The target was the bacterial ribonuclease VapC.

Target sequence: MGLLLDSDVIIDHLNNKSDYLSSIVSISKEDLFISIINWSEIMYGIRKSKSPIKATKQFTSFIIDLDIKIFELDLKVADKFIDIKIDLEKKGTRLEDFDLIIASTAIVNNLTLITKNVKHFSRIPDIQIYPKITS

Starting nanobody sequence: QVQLQESGGGLVQPGGSLRLSCTASESGVLDHVAGWYRQISGKERELVARIRSALKSIDYSDSVKGRFTITRDNTKNTVYLQMNSLKRGDTAVYYCNAKVFEDFRVVDIWGQGTQVTVSS

Predicted starting complex, target first:
């Protein structure tokens, strides 16, 4: 069992805007993951930043120190993404494709998602979302 | 290819000291995670000391804590292991290790190893 880190939680951590991720990592012994979408979103922001070399180094050190593994988009995840997208369309609910791929990565691989957008992702069936820090 | 070169191994008496050096062929290789492992004959390779830069921590195995000190000089692309109060049980091949992010994966880079022999 493991934790899938959404981009927003990582970005806030790297910008020193929150202790949320640090508190979870200190308590949990779960393996840590990101999806290929999360990597893409973070690297996009890094490459547009004022100091892309420095920011890349910070992100790389974060990945290495926490032994974060990156899930690629495979056919199982894509198949789940399609099912979820069609189901949500039938219900009149609209979520961005990237969020659906992140959620599908978590569901297929039995991961618990850590995100600041709990209400947003809670609309997706079968997703496990990490509880908020109580203290 | 990126290479790690160890030096400073040798024969030493119990209670003696050695300083191991490990130099990376390129800058930046030792910036994230760098450390020392050893392999005692007939056993699996084990951690001796490790620097983790993002966590700002240094890890030592219990068997060497208080006797060994790891340091790093990024201007020289070098990591050091100062080994004091050496015991016969410290006899091993010592390997330098770094972790880098290559091809979208965390990858270990290992040196070839340097023999440390503690014997009278």
């Amino acid at each position: 069992m493991g934790l899938l880190l959404d981009s927003d939680v990582i970005i806030d951590h790297l910008n020193n805007k929150s202790d949320y991720l640090s508190s979870i990592v200190s308590i949990s012994k779960e393996d840590l993951f990101i999806s290929i979408i999360n990597w893409s979103e973070i690297m996009y922001g890094i490459r547009k930043s004022k100091s892309p070399i420095k920011a890349t180094k910070q992100f790389t050190s974060f990945i290495i120190d926490l032994d974060i593994k990156i899930f690629e988009l495979d056919l199982k995840v894509a198949d789940k993404f399609i099912d979820i997208k069609i189901d949500l369309e039938k219900k009149g609910t609209r979520l961005e494709d990237f969020d659906l791929i992140i959620a599908s990565t978590a569901i297929v691989n039995n991961l618990t998602l850590i995100t600041k957008n709990v209400k947003h992702f809670s609309r997706i069936p079968d997703i496990q979302i990490y509880p908020k820090i109580t203290s | 290819q990126v290479q790690l070169q160890e030096s400073g191994g040798g024969l030493v008496q119990p209670g003696g000291s050695l300083r191991l050096s490990c130099t990376a062929s390129e800058s930046g290789v030792l910036d994230h995670v760098a450390g020392w492992y050893r392999q005692i004959s007939g056993k699996e390779r084990e951690l001796v000391a490790r620097i983790r830069s993002a966590l700002k921590s240094i890890d030592y195995s219990d068997s060497v804590k208080g006797r060994f000190t790891i340091t790093r000089d990024n201007t020289k692309n070098t990591v050091y292991l100062q080994m004091n109060s050496l015991k016969r049980g410290d006899t091993a091949v010592y390997y330098c290790n770094a972790k880098v992010f290559e091809d979208f994966r965390v990858v270990d880079i290992w040196g070839q190893g340097t023999q440390v022999t503690v014997s009278s």

All structures and outcomes described here were predicted computationally, and none was tested experimentally.

The change F101N in CDR3 (residues are numbered sequentially along each chain) sharply decreased predicted affinity relative to the starting nanobody. Binder Phe101 had rested against target Thr60, Ile63, Ile64 and Ile70, whereas the Asn101 design could not be placed reliably on the target. A small polar amide was probably a poor match for this largely hydrophobic patch.

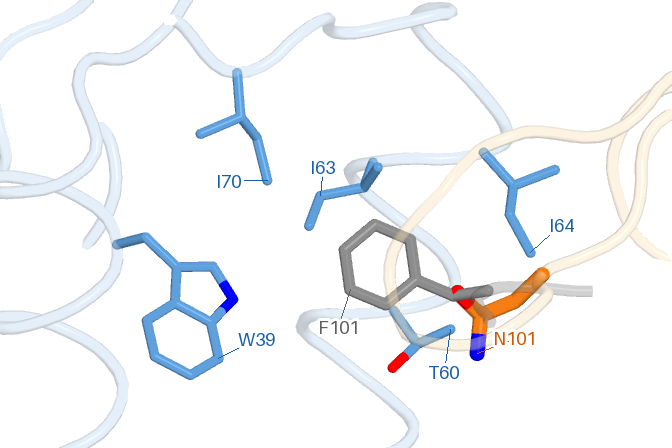
The F101N change is shown with the old side chain in gray, the new one in orange, and target Trp39, Thr60, Ile63, Ile64 and Ile70 in blue. Throughout, dashed lines are the polar contacts of just the one model drawn; the text follows the consensus of the predictions, so the two can differ.

The A54M+R105G design greatly underperformed the starting nanobody in silico. Binder Ala54, in CDR2, had contacted target Ser61 and Asp65 and formed a backbone hydrogen bond to the latter, while binder Arg105, in CDR3, had no stable partner. No dependable binding mode emerged, and this design alone could not show which change was responsible.

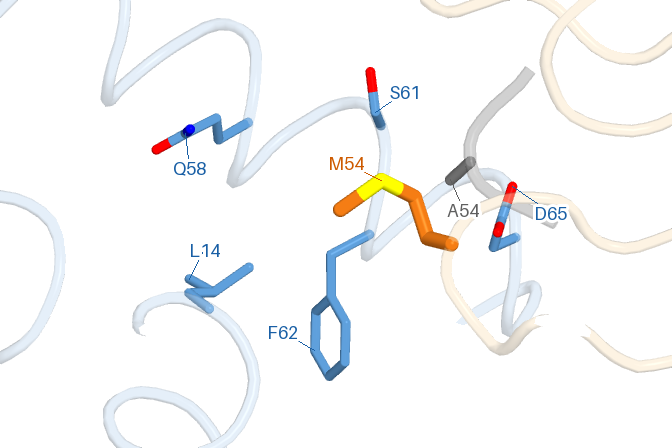
The A54M change is shown with target Leu14, Gln58, Ser61, Phe62 and Asp65.

With V106N, predicted affinity remained about that of the starting nanobody. Binder Val106, in CDR3, had lain against target Ile63 and Ile64; asparagine kept the Ile64 contact and formed a hydrogen bond to target Asp67. The polar interaction may have offset the lost hydrophobic contact. The change was not retained.

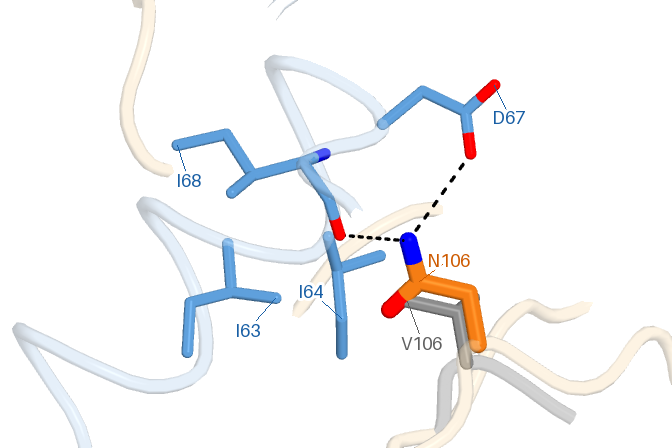
The V106N change appears beside target Ile63, Ile64, Asp67 and Ile68.

The CDR1 change D31V left predicted affinity essentially unchanged and was not kept. Binder Asp31 had contacted target Lys57 and formed a salt bridge with it, whereas valine made no persistent contact. The charge pair therefore seemed to contribute little, as is common for salt bridges that compete with water.

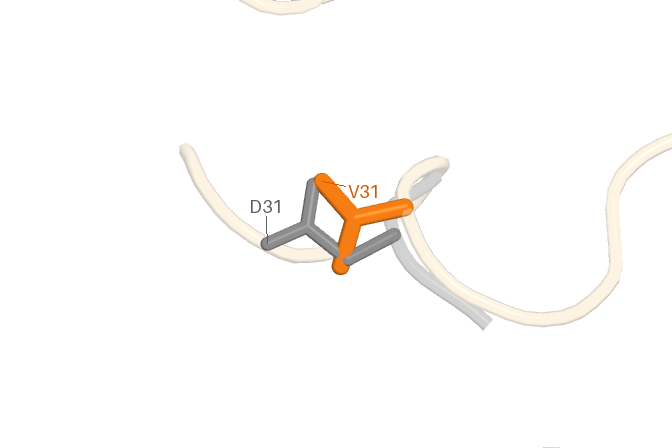
The D31V change is shown with the old binder laid onto the new pose and no target residue near enough to draw.

Introducing V100P into CDR3 caused a large decrease in predicted affinity. Binder Val100 had only grazed target Ile64, so lost contact hardly explained why the proline design had no well-defined pose. Proline restricts the backbone and removes an amide hydrogen, and it may have distorted the loop that presented the neighboring Phe101.

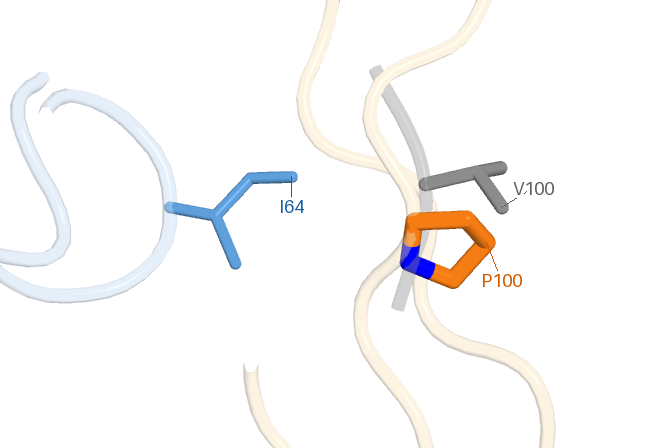
The V100P change is drawn next to target Ile64.

The R105L design performed on a par with the starting nanobody in silico and was set aside. Neither arginine nor leucine at this CDR3 position engaged the target consistently, suggesting that the positive charge was dispensable and that a hydrophobic replacement had little to pack against.

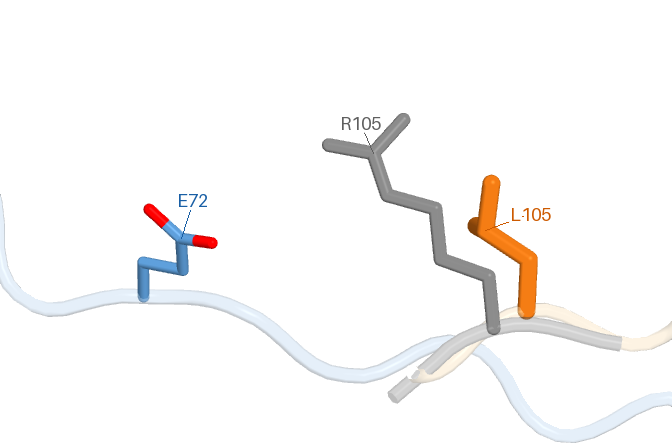
The R105L change is shown with target Glu72.

On its own, A54M had no appreciable effect on predicted affinity. Binder Met54 preserved the packing and backbone hydrogen bond with target Asp65, and touched target Phe62 instead of Ser61. The earlier loss with A54M+R105G thus pointed to Gly105, alone or in combination, perhaps because glycine made CDR3 too flexible. The starting nanobody remained the best design so far.

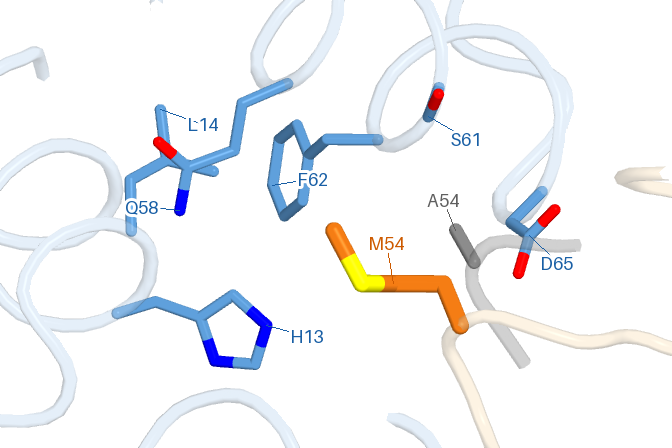
The A54M change appears with target His13, Leu14, Gln58, Ser61, Phe62 and Asp65.

The R52F design outperformed the starting nanobody in silico. In CDR2, binder Arg52 had made only marginal contact with target Asp65 despite their opposite charges, whereas phenylalanine packed against that residue. A rigid ring may have fitted this surface better than a long, mobile side chain. This became the best design so far, and R52F was carried forward.

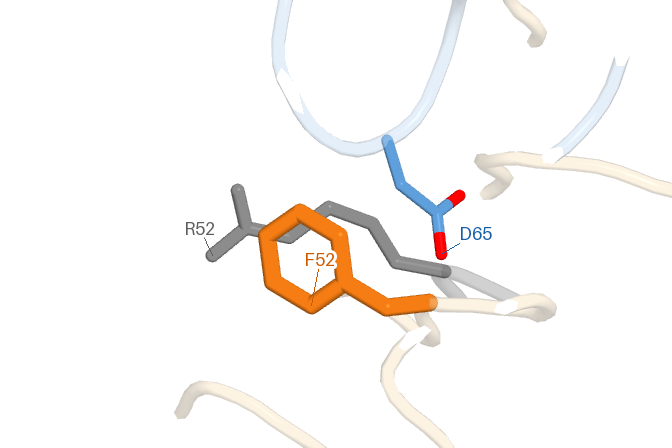
The R52F change is drawn beside target Asp65.

Adding F104L+V106I to the R52F design increased predicted affinity substantially. Binder Phe104 had contacted only target Trp39, while leucine also reached target Ile36, Ile70 and Glu72. Binder Val106 had touched only target Ile64 in this background, and isoleucine added Ile63 and Asp67. The two aliphatic side chains plausibly seated CDR3 more closely on the hydrophobic surface, although their contributions could not be separated. Both changes joined R52F in the best design so far.

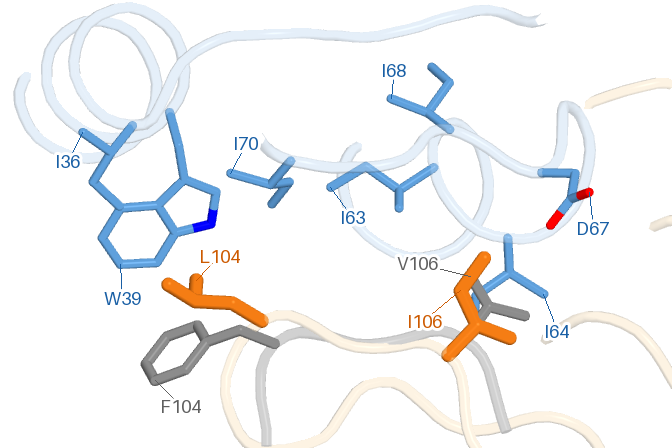
The F104L+V106I changes are shown among target Ile36, Trp39, Ile63, Ile64, Asp67, Ile68 and Ile70.

The H32W design underperformed the best design so far by a wide margin in silico. Binder His32, in CDR1, had fitted against target Thr60, Ser61 and Ile64, with a hydrogen bond to Ser61. With tryptophan, no reliable complex was predicted. The larger ring may have been too bulky for the site or unable to reproduce the hydrogen bond.

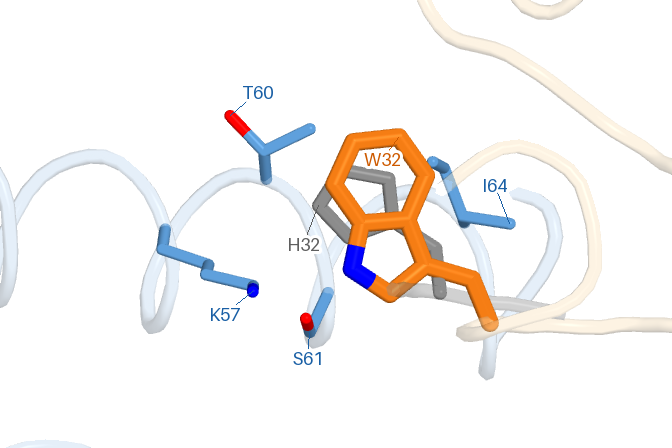
The H32W change appears with target Lys57, Thr60, Ser61 and Ile64.

The CDR2 change L55I decreased predicted affinity. Binder Ile55 retained the backbone hydrogen bond and packing with target Asp65, but lacked the contact that leucine had made with target Leu66. Branching closer to the backbone probably kept the side chain from reaching this hydrophobic partner, and leucine stayed in place.

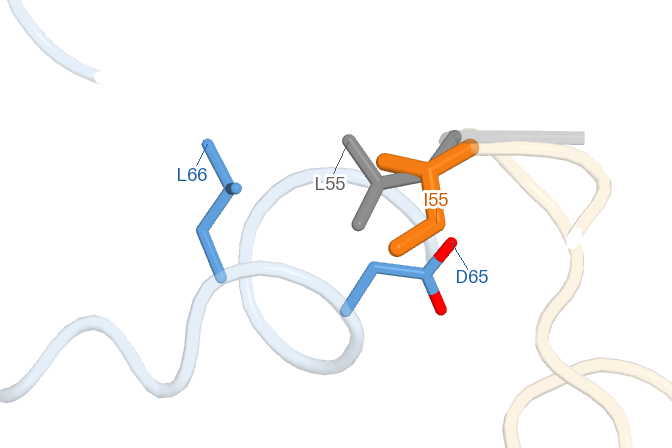
The L55I change is drawn with target Asp65 and Leu66.

With L104K, predicted affinity decreased steeply from that of the best design so far. Binder Leu104 had contacted target Ile36, Trp39, Ile70 and Glu72, of which lysine kept only Ile36. No salt bridge to Glu72 appeared, and the charged side chain seemed ill suited to an otherwise nonpolar site.

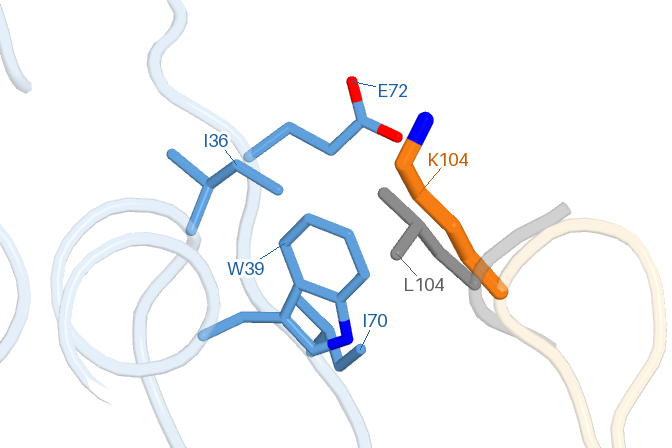
The L104K change is shown beside target Ile36, Trp39, Ile70 and Glu72.

The F101E design markedly underperformed the best design so far in silico. Binder Phe101 had still covered target Thr60, Ile63, Ile64 and Ile70, and its replacement left the binding mode uncertain. Burying a carboxylate there would be costly, and the result agreed with F101N in suggesting that this patch called for a nonpolar partner.

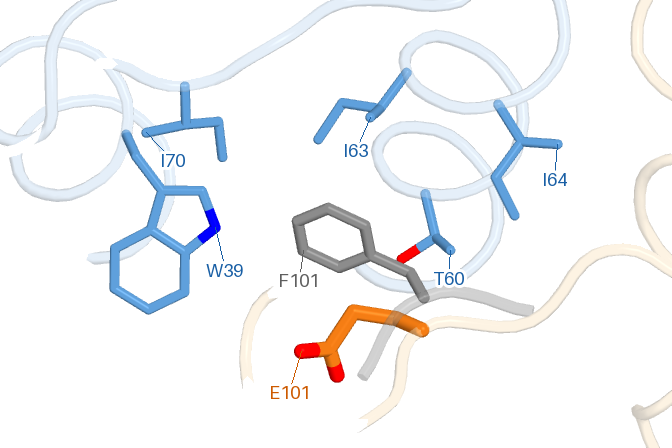
The F101E variant is laid onto the earlier design's pose, with target Trp39, Thr60, Ile63, Ile64 and Ile70.

Making the change S53M in CDR2 decreased predicted affinity, and serine was kept. The backbone hydrogen bond from binder position 53 to target Asp65 persisted, but binder Leu104, in CDR3, lost its contact with target Ile36. The local contacts did not explain the decrease; the larger side chain may have shifted how the nanobody sat.

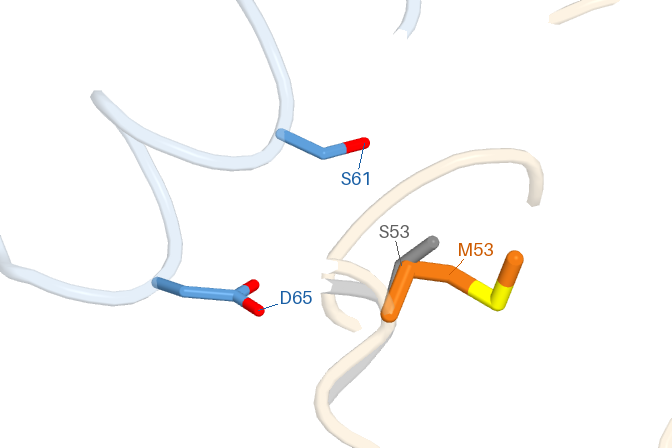
The S53M change appears next to target Ser61 and Asp65.

The F101L design outperformed the best design so far in silico and replaced it. Binder Leu101 kept target Thr60 and Ile63 but no longer reached Ile64 or Ile70, and binder Leu104 lost target Ile36 and Glu72. The contacts thus did not account for the gain. Unlike asparagine and glutamate, leucine preserved hydrophobic character, and it may have fitted with less strain than the aromatic ring.

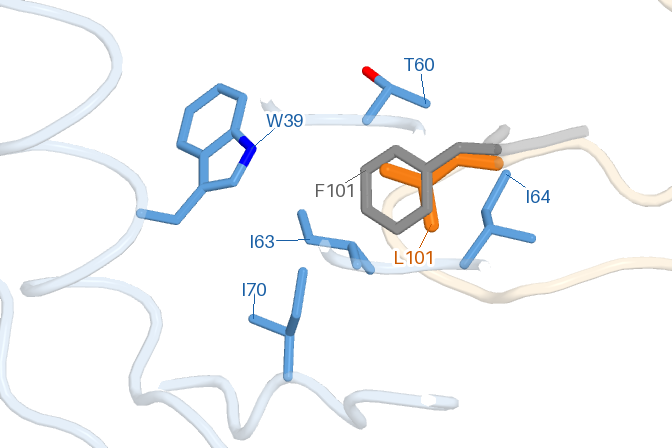
The F101L change is shown with target Trp39, Thr60, Ile63, Ile64 and Ile70.

The best design overall carried R52F+F101L+F104L+V106I. Its predicted affinity was far above that of the starting nanobody, and its interface was modelled with confidence.

Final nanobody sequence: QVQLQESGGGLVQPGGSLRLSCTASESGVLDHVAGWYRQISGKERELVARIFSALKSIDYSDSVKGRFTITRDNTKNTVYLQMNSLKRGDTAVYYCNAKVLEDLRIVDIWGQGTQVTVSS

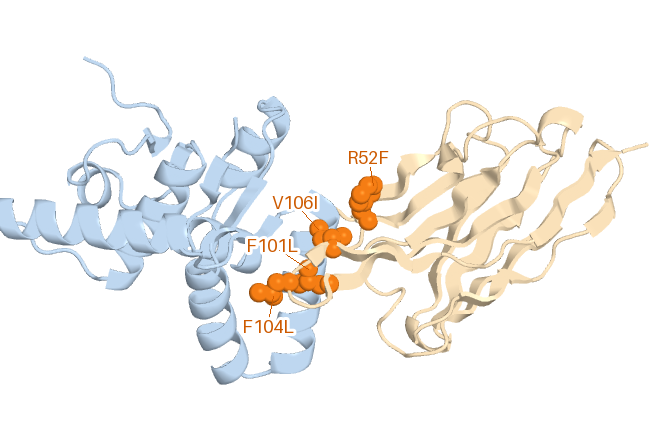
The whole final complex is shown with the target in pale blue, the binder in pale orange, and the R52F+F101L+F104L+V106I side chains as orange spheres.

Taken together, the predictions favored a binder that met the target helix around Thr60 to Leu66, and the adjoining Trp39 and Ile70, with aliphatic side chains from CDR3. Binder Leu101 lay on target Thr60 and Ile63, Leu104 on target Trp39 and Ile70, and Ile106 on target Ile63, Ile64 and Asp67, although the latter two changes were introduced only as a pair. In CDR2, the favored arrangement surrounded target Asp65 with backbone hydrogen bonds from binder Ser53, Ala54 and Leu55 and packing from Phe52, while Leu55 also reached target Leu66. In CDR1, the predictions preferred histidine to tryptophan at position 32, where it formed a hydrogen bond to target Ser61. Binder Val33 and Lys99 also contacted target Ile64 but were never varied.

The predictions disfavored polar or charged side chains at binder position 101, lysine at 104, added bulk at 32 or 53, isoleucine at 55, proline at 100 and possibly glycine at 105. They were largely indifferent to the charges of binder Asp31 and Arg105 and to methionine at 54. Overall, they favored well-fitting hydrophobic side chains and preserved backbone hydrogen bonds over charge pairing or sheer size.